Engineer: The target is a pyridoxamine 5'-phosphate oxidase family protein from Actinomycetes.

Target sequence: MLGKRSRFLLENARFVTLATSGPAGIWASTVNYVVLPNPLRLLWYSLKTARHSLNIAAQPYISGSLFLTGLTGSNAPSGIPIDGAQLTGTCHEVSGPEATEHHREYYERNFPDPAIREQWLLPLSDFRDEGPRRFYSLRVNDWWLYDADRWLVDKHDTRVEVPLSTIHI

Starting minibinder: SDEELFDGMTDEQMERLIQEQILILISQEGDDETKHAREAQEALEKGEDPKAILLFIVAFLKRRKQ

Modelled complex:
């Protein structure tokens, strides 16, 4: 099912490559995200001075790509050991009370073991005011998967759009 | 303390965490982050103790720049 494939990708890819744009042109960058539901969002942190961070601040409309390789068994769509997605969305720098909530969500999802999480936890002050980092929330607008069924039939490499309502995190 | 950090992780688990943290550092697009990611990757390739590499990364992330 396309929704279950989408969930598996979102939960296991760990990284998304973004296409952002600004005055100097288009920039590709890869970020470590966690997925949040309702609505579907990708949450990460970066330095506020990173080029993708500056581009997002200048204009929030971005796209992205993520994929997995080495897939086996029920995780390999039609037995193909690769799966992937392309997406579009609107991204903002997180501030205020949202930053407090996303700080918690990022670290809990990335480090489920509390003892390990404590070791990696950067203080909230790193992510606001004078701190060098910010959280970014990408609200997914469109989501497309590799069309494995079409590829099996005639080797045509296309994409299928997946309704976001079918993706359950 | 150093001897309590990462208790309960296998070497394989620590190496996967190191690889992920290297990618996170690179993704920051900062000079210091990239330098530390390169040092961690070199240490991993040389077969240095994974616990020592993780401590190196955590120490960098938690240091104060002000």
């Amino acid at each position: 099912m396309l929704g279950k494939r989408s969930r598996f990708l979102l939960e296991n890819a760990r990284f998304v490559t973004l296409a952002t744009s600004g005055p100097a042109g288009i920039w590709a960058s890869t970020v470590n995200y966690v997925v949040l539901p309702n609505p579907l969002r990708l949450l990460w942190y970066s330095l506020k001075t990173a080029r993708h961070s500056l581009n997002i601040a200048a204009q929030p409309y971005i796209s992205g790509s993520l994929f997995l390789t080495g897939l086996t068994g029920s995780n390999a769509p039609s037995g193909i050991p690769i799966d992937g997605a392309q997406l579009t969305g609107t991204c903002h720098e997180v501030s205020g009370p949202e930053a407090t909530e996303h700080h918690r969500e990022y670290y809990e999802r990335n480090f489920p073991d509390p003892a390990i999480r404590e070791q990696w936890l950067l203080p909230l002050s790193d992510f606001r005011d004078e701190g060098p980092r910010r959280f970014y929330s990408l609200r997914v607008n469109d989501w497309w998967l590799y069309d494995a069924d079409r590829w099996l039939v005639d080797k045509h490499d296309t994409r299928v759009e997946v309704p976001l309502s079918t993706i359950h995190i | 303390s150093d001897e309590e950090l990462f208790d309960g992780m296998t070497d394989e688990q620590m190496e996967r965490l190191i690889q992920e943290q290297i990618l996170i550092l690179i993704s920051q697009e900062g000079d210091d982050e990239t330098k530390h990611a390169r040092e961690a990757q070199e240490a991993l390739e040389k077969g240095e103790d994974p616990k020592a590499i993780l401590l190196f990364i955590v120490a960098f992330l938690k240091r104060r720049k002000q």

Analyst: Every structure and binding effect here is computed rather than measured.

Engineer: True or false: L5H/Q21L in the binder changes binding very little.

Analyst: False; predicted binding deteriorates. Binder Leu5 rests against target Gln119, whereas His5 hydrogen-bonds to target Asp113 and touches Ala115. Binder position 21 stays on target Trp120, but the pose shifts, and binder Gln28 loses its hydrogen bond to the backbone of target Tyr45.

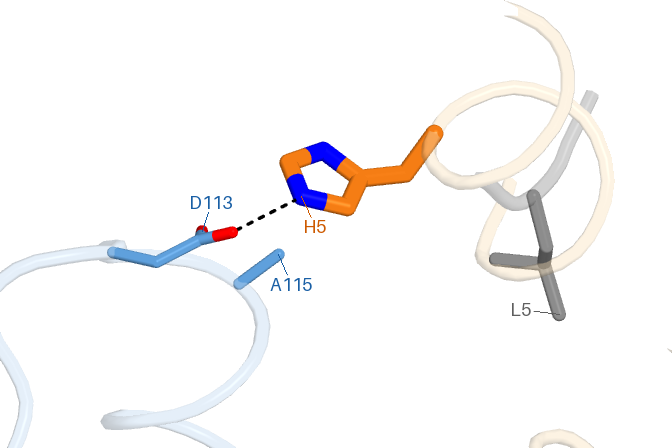
L5H near target Asp113 and Ala115, with the old binder laid onto the new pose, the old side chain gray, the new one orange and target residues blue. The close-ups each come from a single predicted structure, whose polar contacts are dashed; the text follows the consensus of the predictions, so the two can differ.

Engineer: I'm thinking about L17V/E29D. Worth it?

Analyst: Probably not; binding is predicted to fall. In the parent sequence, Leu17 touches target Trp120, and loop residue Glu29 hydrogen-bonds to target Trp27, His52 and the Arg51 backbone. Shorter side chains may not reach those partners, but the candidate has no reliable pose to confirm that.

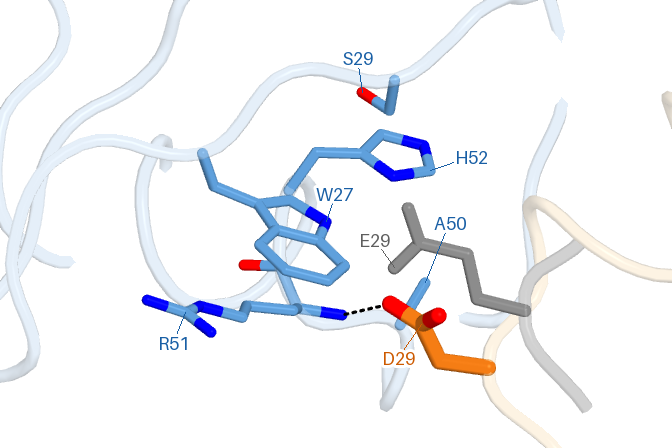
E29D near target Trp27, Arg51 and His52.

Engineer: Label Q21M/I24F as a gain, a loss or neutral for binding.

Analyst: A predicted loss. Binder Met21 keeps the contact with target Trp120, while the bulkier Phe24 leaves target Phe15 for Tyr45 and Trp120. The binder shifts, and its Gln28 loses the backbone bond to target Tyr45. New contacts elsewhere apparently don't compensate.

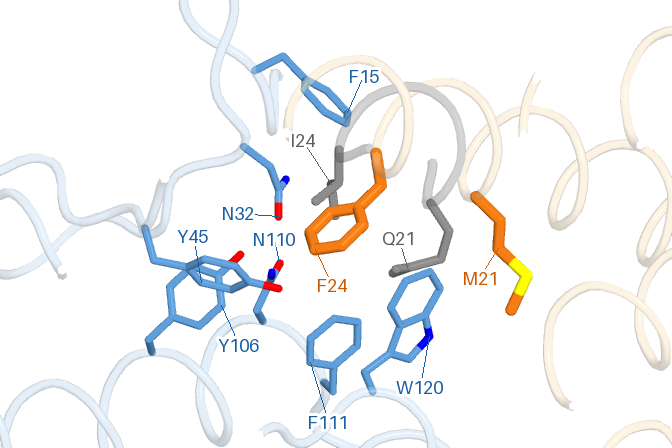
Q21M/I24F among target Phe15, Asn32, Tyr45 and Trp120.

Engineer: How would M9V/Q28S change the interaction with the target?

Analyst: It is expected to weaken it greatly. Binder Met9 lies against target Ile116, and binder Gln28, on helix 2, hydrogen-bonds to the target backbone at Tyr45 and Leu47. Serine may be too short to reach that strand, though the candidate cannot be placed with confidence and either mutation could be responsible.

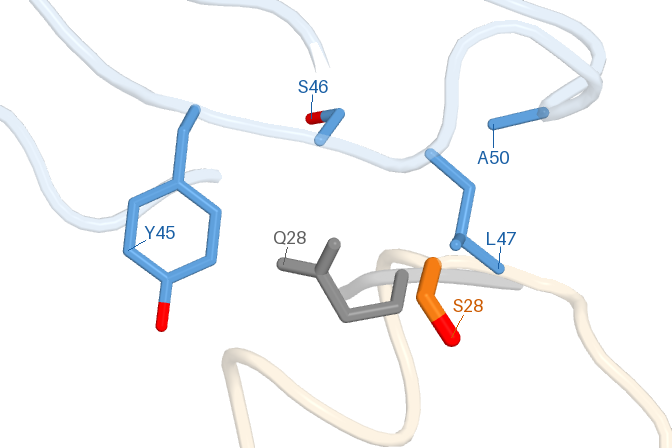
Q28S beside target Tyr45, Ser46 and Leu47.

Engineer: Identify the impact of F6Y/L17T on binding strength.

Analyst: Predicted strength increases greatly, and this becomes the parent sequence. On binder helix 1, Phe6 only rests against target Gln119 and Trp120; Tyr6 hydrogen-bonds to both and touches target Ile116. Binder Thr17 gives up leucine's contact with target Trp120. Adding a hydroxyl while keeping the ring plausibly helps, but neither mutation is tested alone.

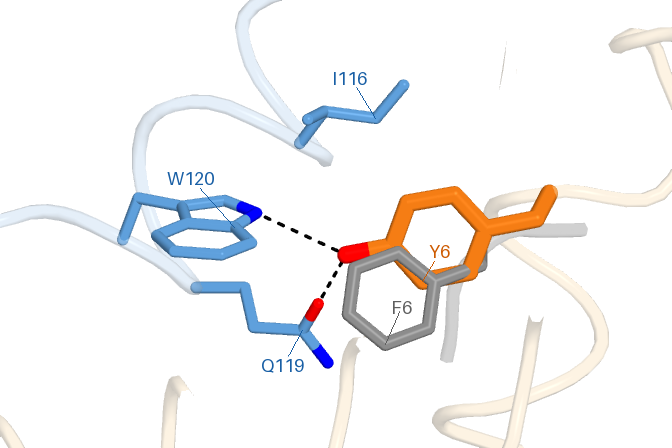
F6Y beside target Ile116, Gln119 and Trp120.

Engineer: True or false: against the new parent sequence, E33V/K62R makes little difference to binding.

Analyst: False; modelled binding worsens. Binder Lys62, on helix 4, hydrogen-bonds to the backbone of target Glu118 and Gln119. Arginine keeps the charge but holds no lasting contact, and neither does binder Val33. The pose shifts, and binder Tyr6 loses its bond to target Trp120.

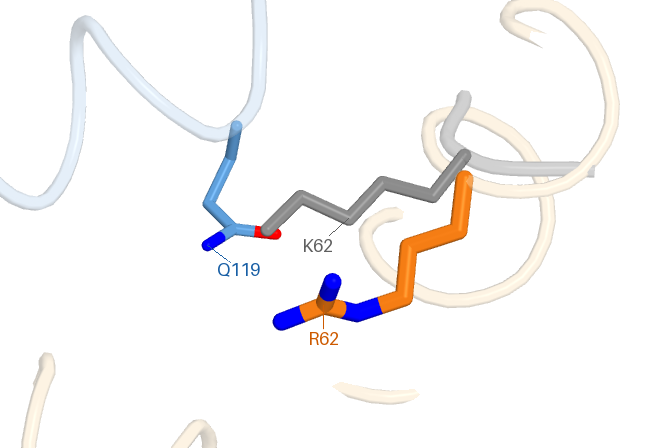
K62R near target Gln119, with the old binder laid onto the new pose.

Engineer: Would E33D/L61Q/K62A be worth making?

Analyst: Probably not; weaker binding is expected. Binder Asp33 grazes target Leu47 as glutamate does. Binder Leu61 sits against target Trp120, which polar Gln61 only brushes, and Ala62 cannot make lysine's side-chain hydrogen bonds. A looser hold by helix 4 is the likely cost.

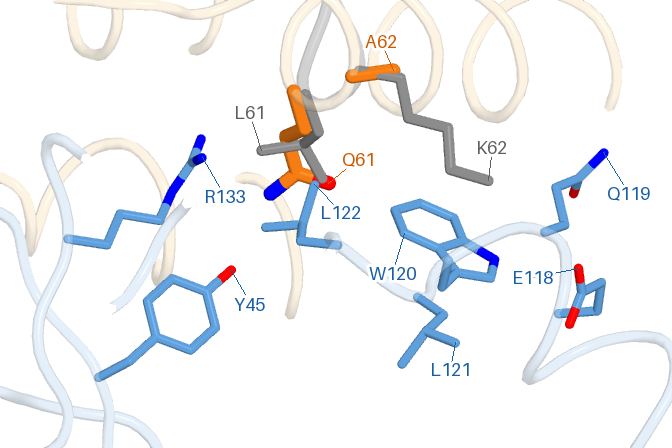
L61Q/K62A near target Glu118, Gln119, Trp120 and Leu122.

Engineer: Is Q28I/E33R a gain, a loss or neutral?

Analyst: A large predicted loss. Isoleucine lacks the amide that binder Gln28 offers the target backbone, and binder position 33, on helix 3, reverses its charge. Either could matter, and there is no trustworthy pose to distinguish them.

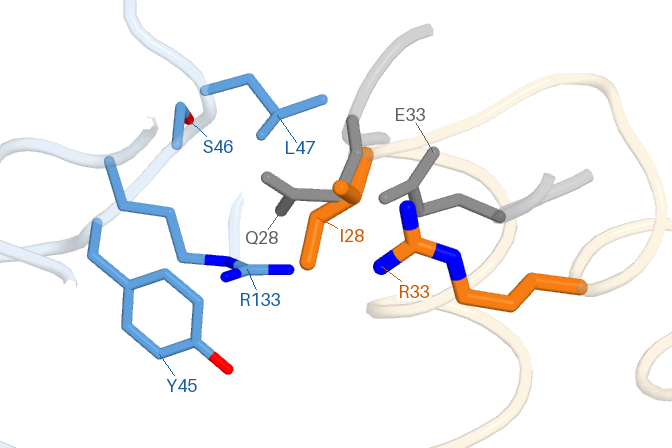
Q28I/E33R near target Tyr45, Leu47 and Arg133.

Engineer: What would Q28M/E29S/L61M do to the interaction?

Analyst: It is predicted to weaken it sharply. Binder Met28 touches target Tyr45 and Leu122, and binder Ser29 touches target Leu47, but the hydrogen bonds from both positions disappear. Binder Met61 stays on target Trp120, while Tyr6 loses its bond there as the binder shifts. Packing seems a poor substitute for those polar contacts.

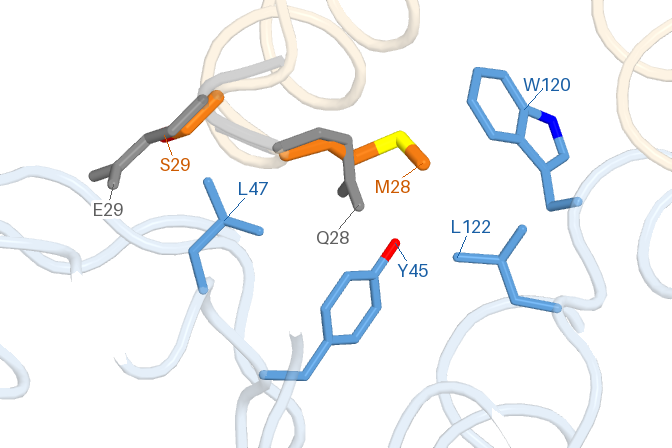
Q28M/E29S near target Tyr45, Leu47 and Leu122, with the old binder laid onto the new pose.

Engineer: What is the impact of E29I/K62Y on binding strength?

Analyst: Computed strength decreases steeply. Isoleucine cannot reproduce binder Glu29's bonds to target Trp27 and the Arg51 backbone, and tyrosine replaces binder Lys62's flexible, amine-tipped chain with a rigid ring. Both polar attachments may be lost, although the candidate's placement is uncertain.

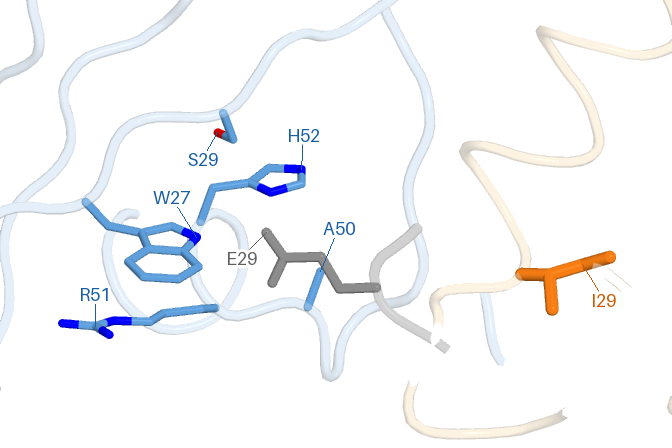
E29I near target Trp27, Ala50 and Arg51, with the candidate laid onto the parent's pose.

Engineer: True or false: E20D/Q28P/R64K leaves binding much as it is.

Analyst: False; predicted binding deteriorates badly. Binder Asp20 preserves the salt bridge to target Arg14, but binder Lys64 loses arginine's bridge to target Asp126. Binder Pro28 lets go of the target strand and may distort helix 2, since proline lacks a backbone NH. The binder adopts a different pose.

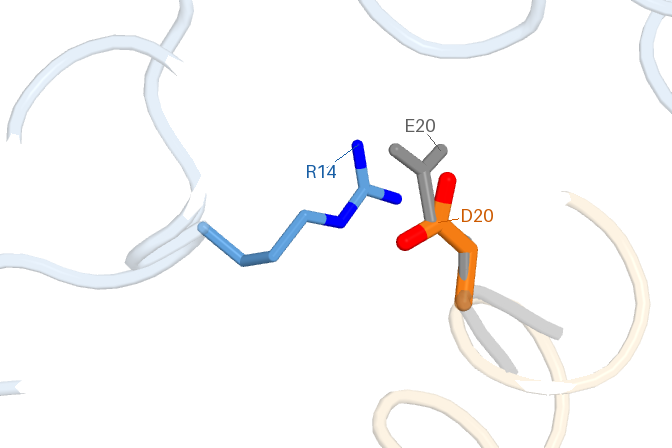
E20D beside target Arg14, with the old binder laid onto the new pose.

Engineer: I'm considering D7E/A43M/E45A. Worth it?

Analyst: Probably, yes. A gain is predicted, and this becomes the parent sequence. Binder position 7 is on helix 1, and 43 and 45 are on helix 3. None holds a lasting target contact before or after, so the contacts don't explain the gain.

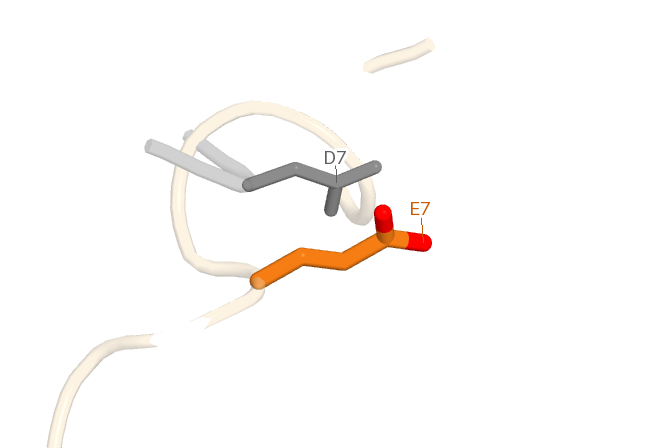
D7E, with no target residue close enough to be drawn.

Engineer: Label Q21F as a gain, a loss or neutral.

Analyst: A predicted gain, and it is carried forward. Binder Phe21 lies against target Trp120 as glutamine does, though binder Leu5 loses contact with target Gln119. An aromatic ring probably matches tryptophan's broad face better than an amide. Leucine and methionine here appear only alongside other mutations in losing candidates, so whether any hydrophobic residue would serve is unresolved.

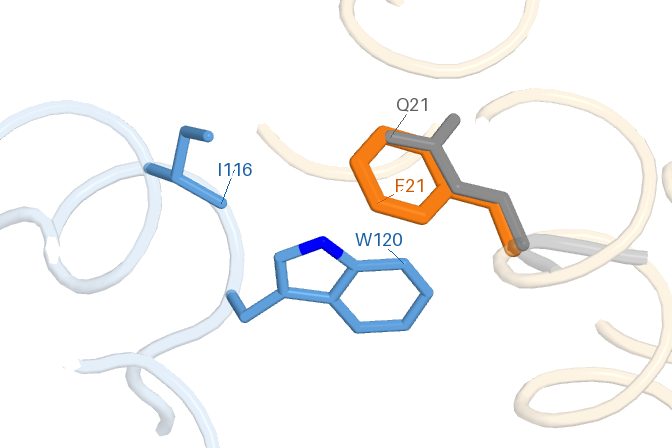
Q21F beside target Ile116 and Trp120.

Engineer: How would E33W/V58N change the interaction?

Analyst: It would weaken it considerably, by prediction. Binder Glu33 now forms a salt bridge with target Arg133, which tryptophan trades for contact with target Leu122. Binder Asn58 adds a hydrogen bond to valine's partner, target Gln119, but binder Arg64 loses its hold on target Trp120 and Leu122. The lost charge pairing may contribute.

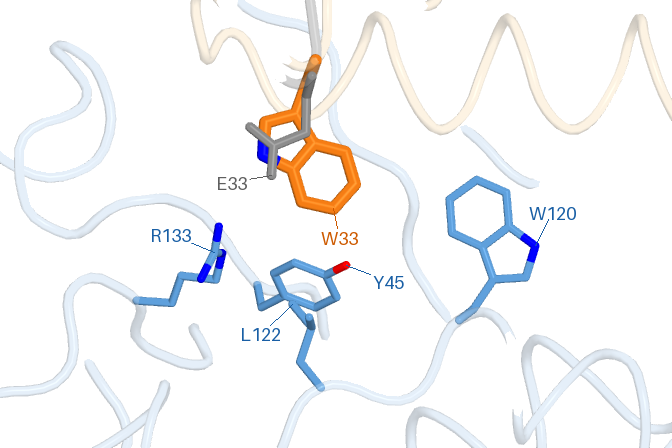
E33W near target Leu122 and Arg133.

Engineer: Identify the effect of D2Y/K65W on binding strength.

Analyst: Predicted strength drops sharply. Binder Asp2 only grazes target Gln119, but binder Lys65 makes a salt bridge with target Glu118 and bonds to its backbone. Uncharged tryptophan cannot keep that bridge, a plausible cause, though no dependable pose emerges.

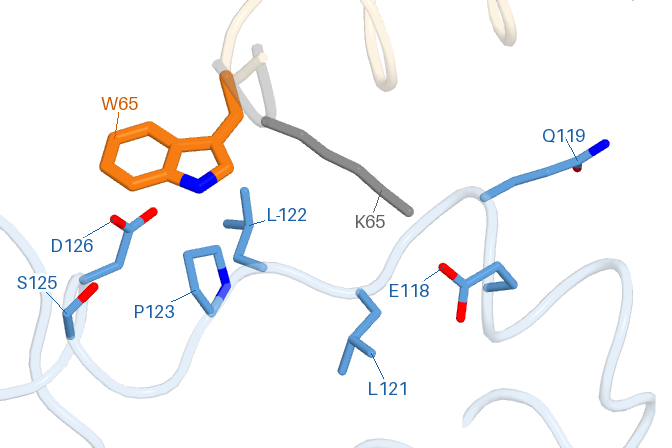
K65W near target Glu118 and Leu121, with the candidate laid onto the parent's pose.

Engineer: True or false: M14K/T17K changes binding very little.

Analyst: False; predicted binding improves, making this the parent sequence. Neither helix 2 position has a stable target contact beforehand, and afterward Lys17 merely brushes target Ile116. Binder Tyr6 regains packing against target Gln119, while binder Arg64 loses a bond to the backbone of target Trp120. These small changes don't clearly explain the gain.

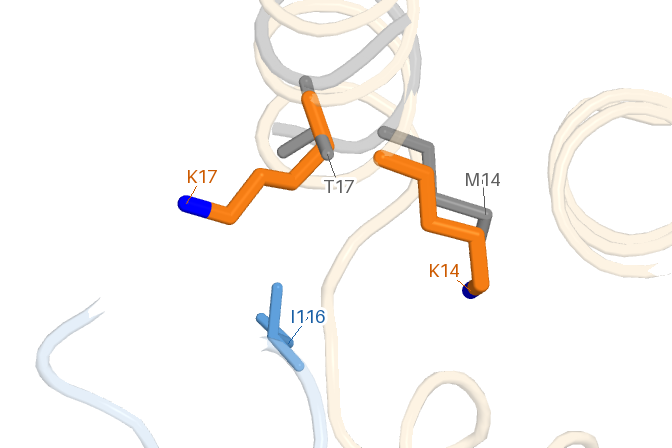
M14K/T17K with target Ile116.

Engineer: Is L23F worth making?

Analyst: Not for binding; essentially no change is expected, and the parent sequence stays. Both leucine and phenylalanine at binder position 23 lean on target Phe15, suggesting that leucine already supplies the useful hydrophobic surface.

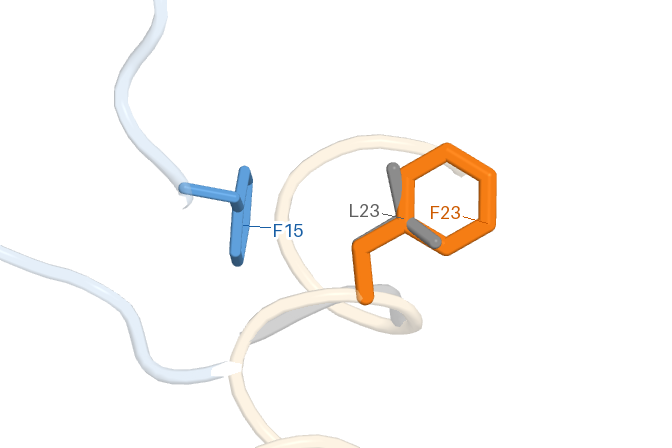
L23F beside target Phe15.

Engineer: Gain, loss or neutral for Y6E/E29K?

Analyst: A large predicted loss. Binder Glu6 gives up tyrosine's packing and hydrogen bond with target Gln119. Binder Glu29 by now only skims the target, while Lys29 touches target Ser29 and His52 and bonds to the Thr30 backbone. That apparently cannot offset the losses, which include binder Lys65's salt bridge to target Glu118.

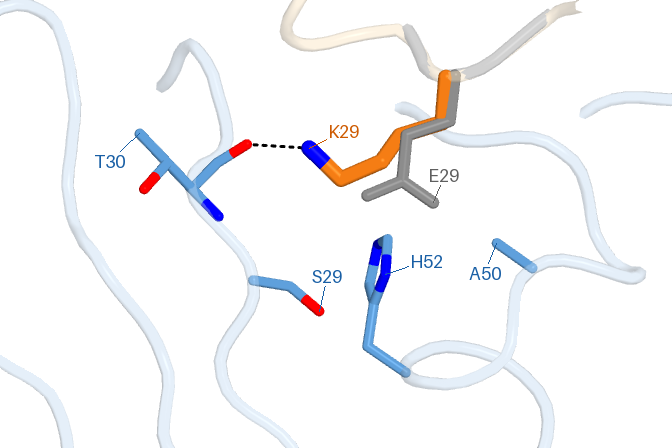
E29K near target Ser29, Thr30 and His52.

Engineer: How would E29M/R64E affect the interaction?

Analyst: It is expected to weaken it greatly. Binder Arg64 rests on target Leu122 near the like-charged Arg133, so glutamate might seem attractive, but it may sacrifice that packing. Methionine also removes the charge at binder position 29. With no reliable pose, the cause stays open.

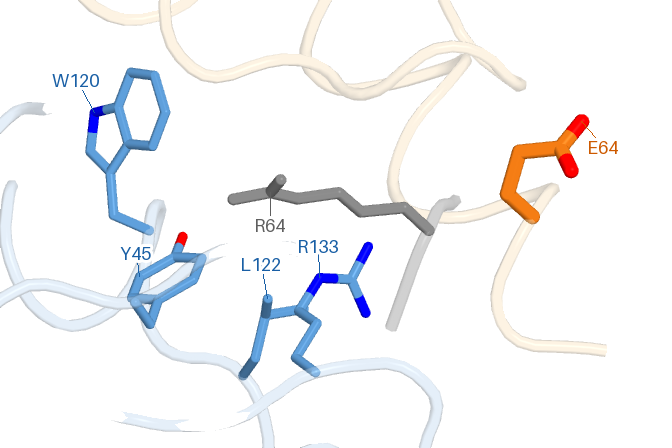
R64E near target Leu122 and Arg133, with the candidate laid onto the parent's pose.

Engineer: Which design is best overall?

Analyst: The one carrying F6Y/D7E/M14K/L17K/Q21F/A43M/E45A relative to the start. It is predicted to bind far better, with a confidently modelled interface.

Final sequence: SDEELYEGMTDEQKERKIQEFILILISQEGDDETKHAREAQEMLAKGEDPKAILLFIVAFLKRRKQ

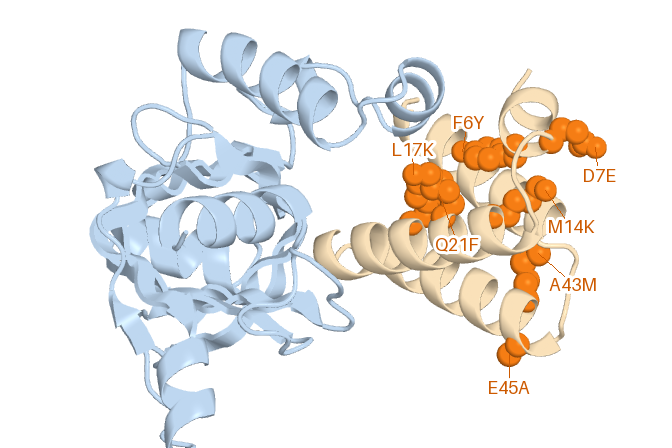
The final complex, with the target pale blue, the binder pale orange and side chains that differ from the start as orange spheres.

Engineer: What does this target want from a binder?

Analyst: The predictions favor hydrophobic cover for target Trp120, supplied by binder Phe21, Ile24, Leu25 and Leu61. Of these, Phe21 has a gain attributable to it alone. Target Phe15 accepts leucine or phenylalanine at binder position 23.

Around that core, they favor hydrogen bonds from binder Tyr6 to target Gln119 and from binder Gln28 to target Tyr45. Opposite charges complete the interface, with binder Glu20, Glu33 and Lys65 pairing with target Arg14, Arg133 and Glu118, respectively.

They disfavor trading those polar contacts for bulk or making binder Leu61 polar. Every candidate replacing binder Gln28, Glu29, Glu33, Lys62 or Arg64 is also predicted to bind worse, so keeping them is the safer choice, although each of those mutations comes with others and none bears the blame alone.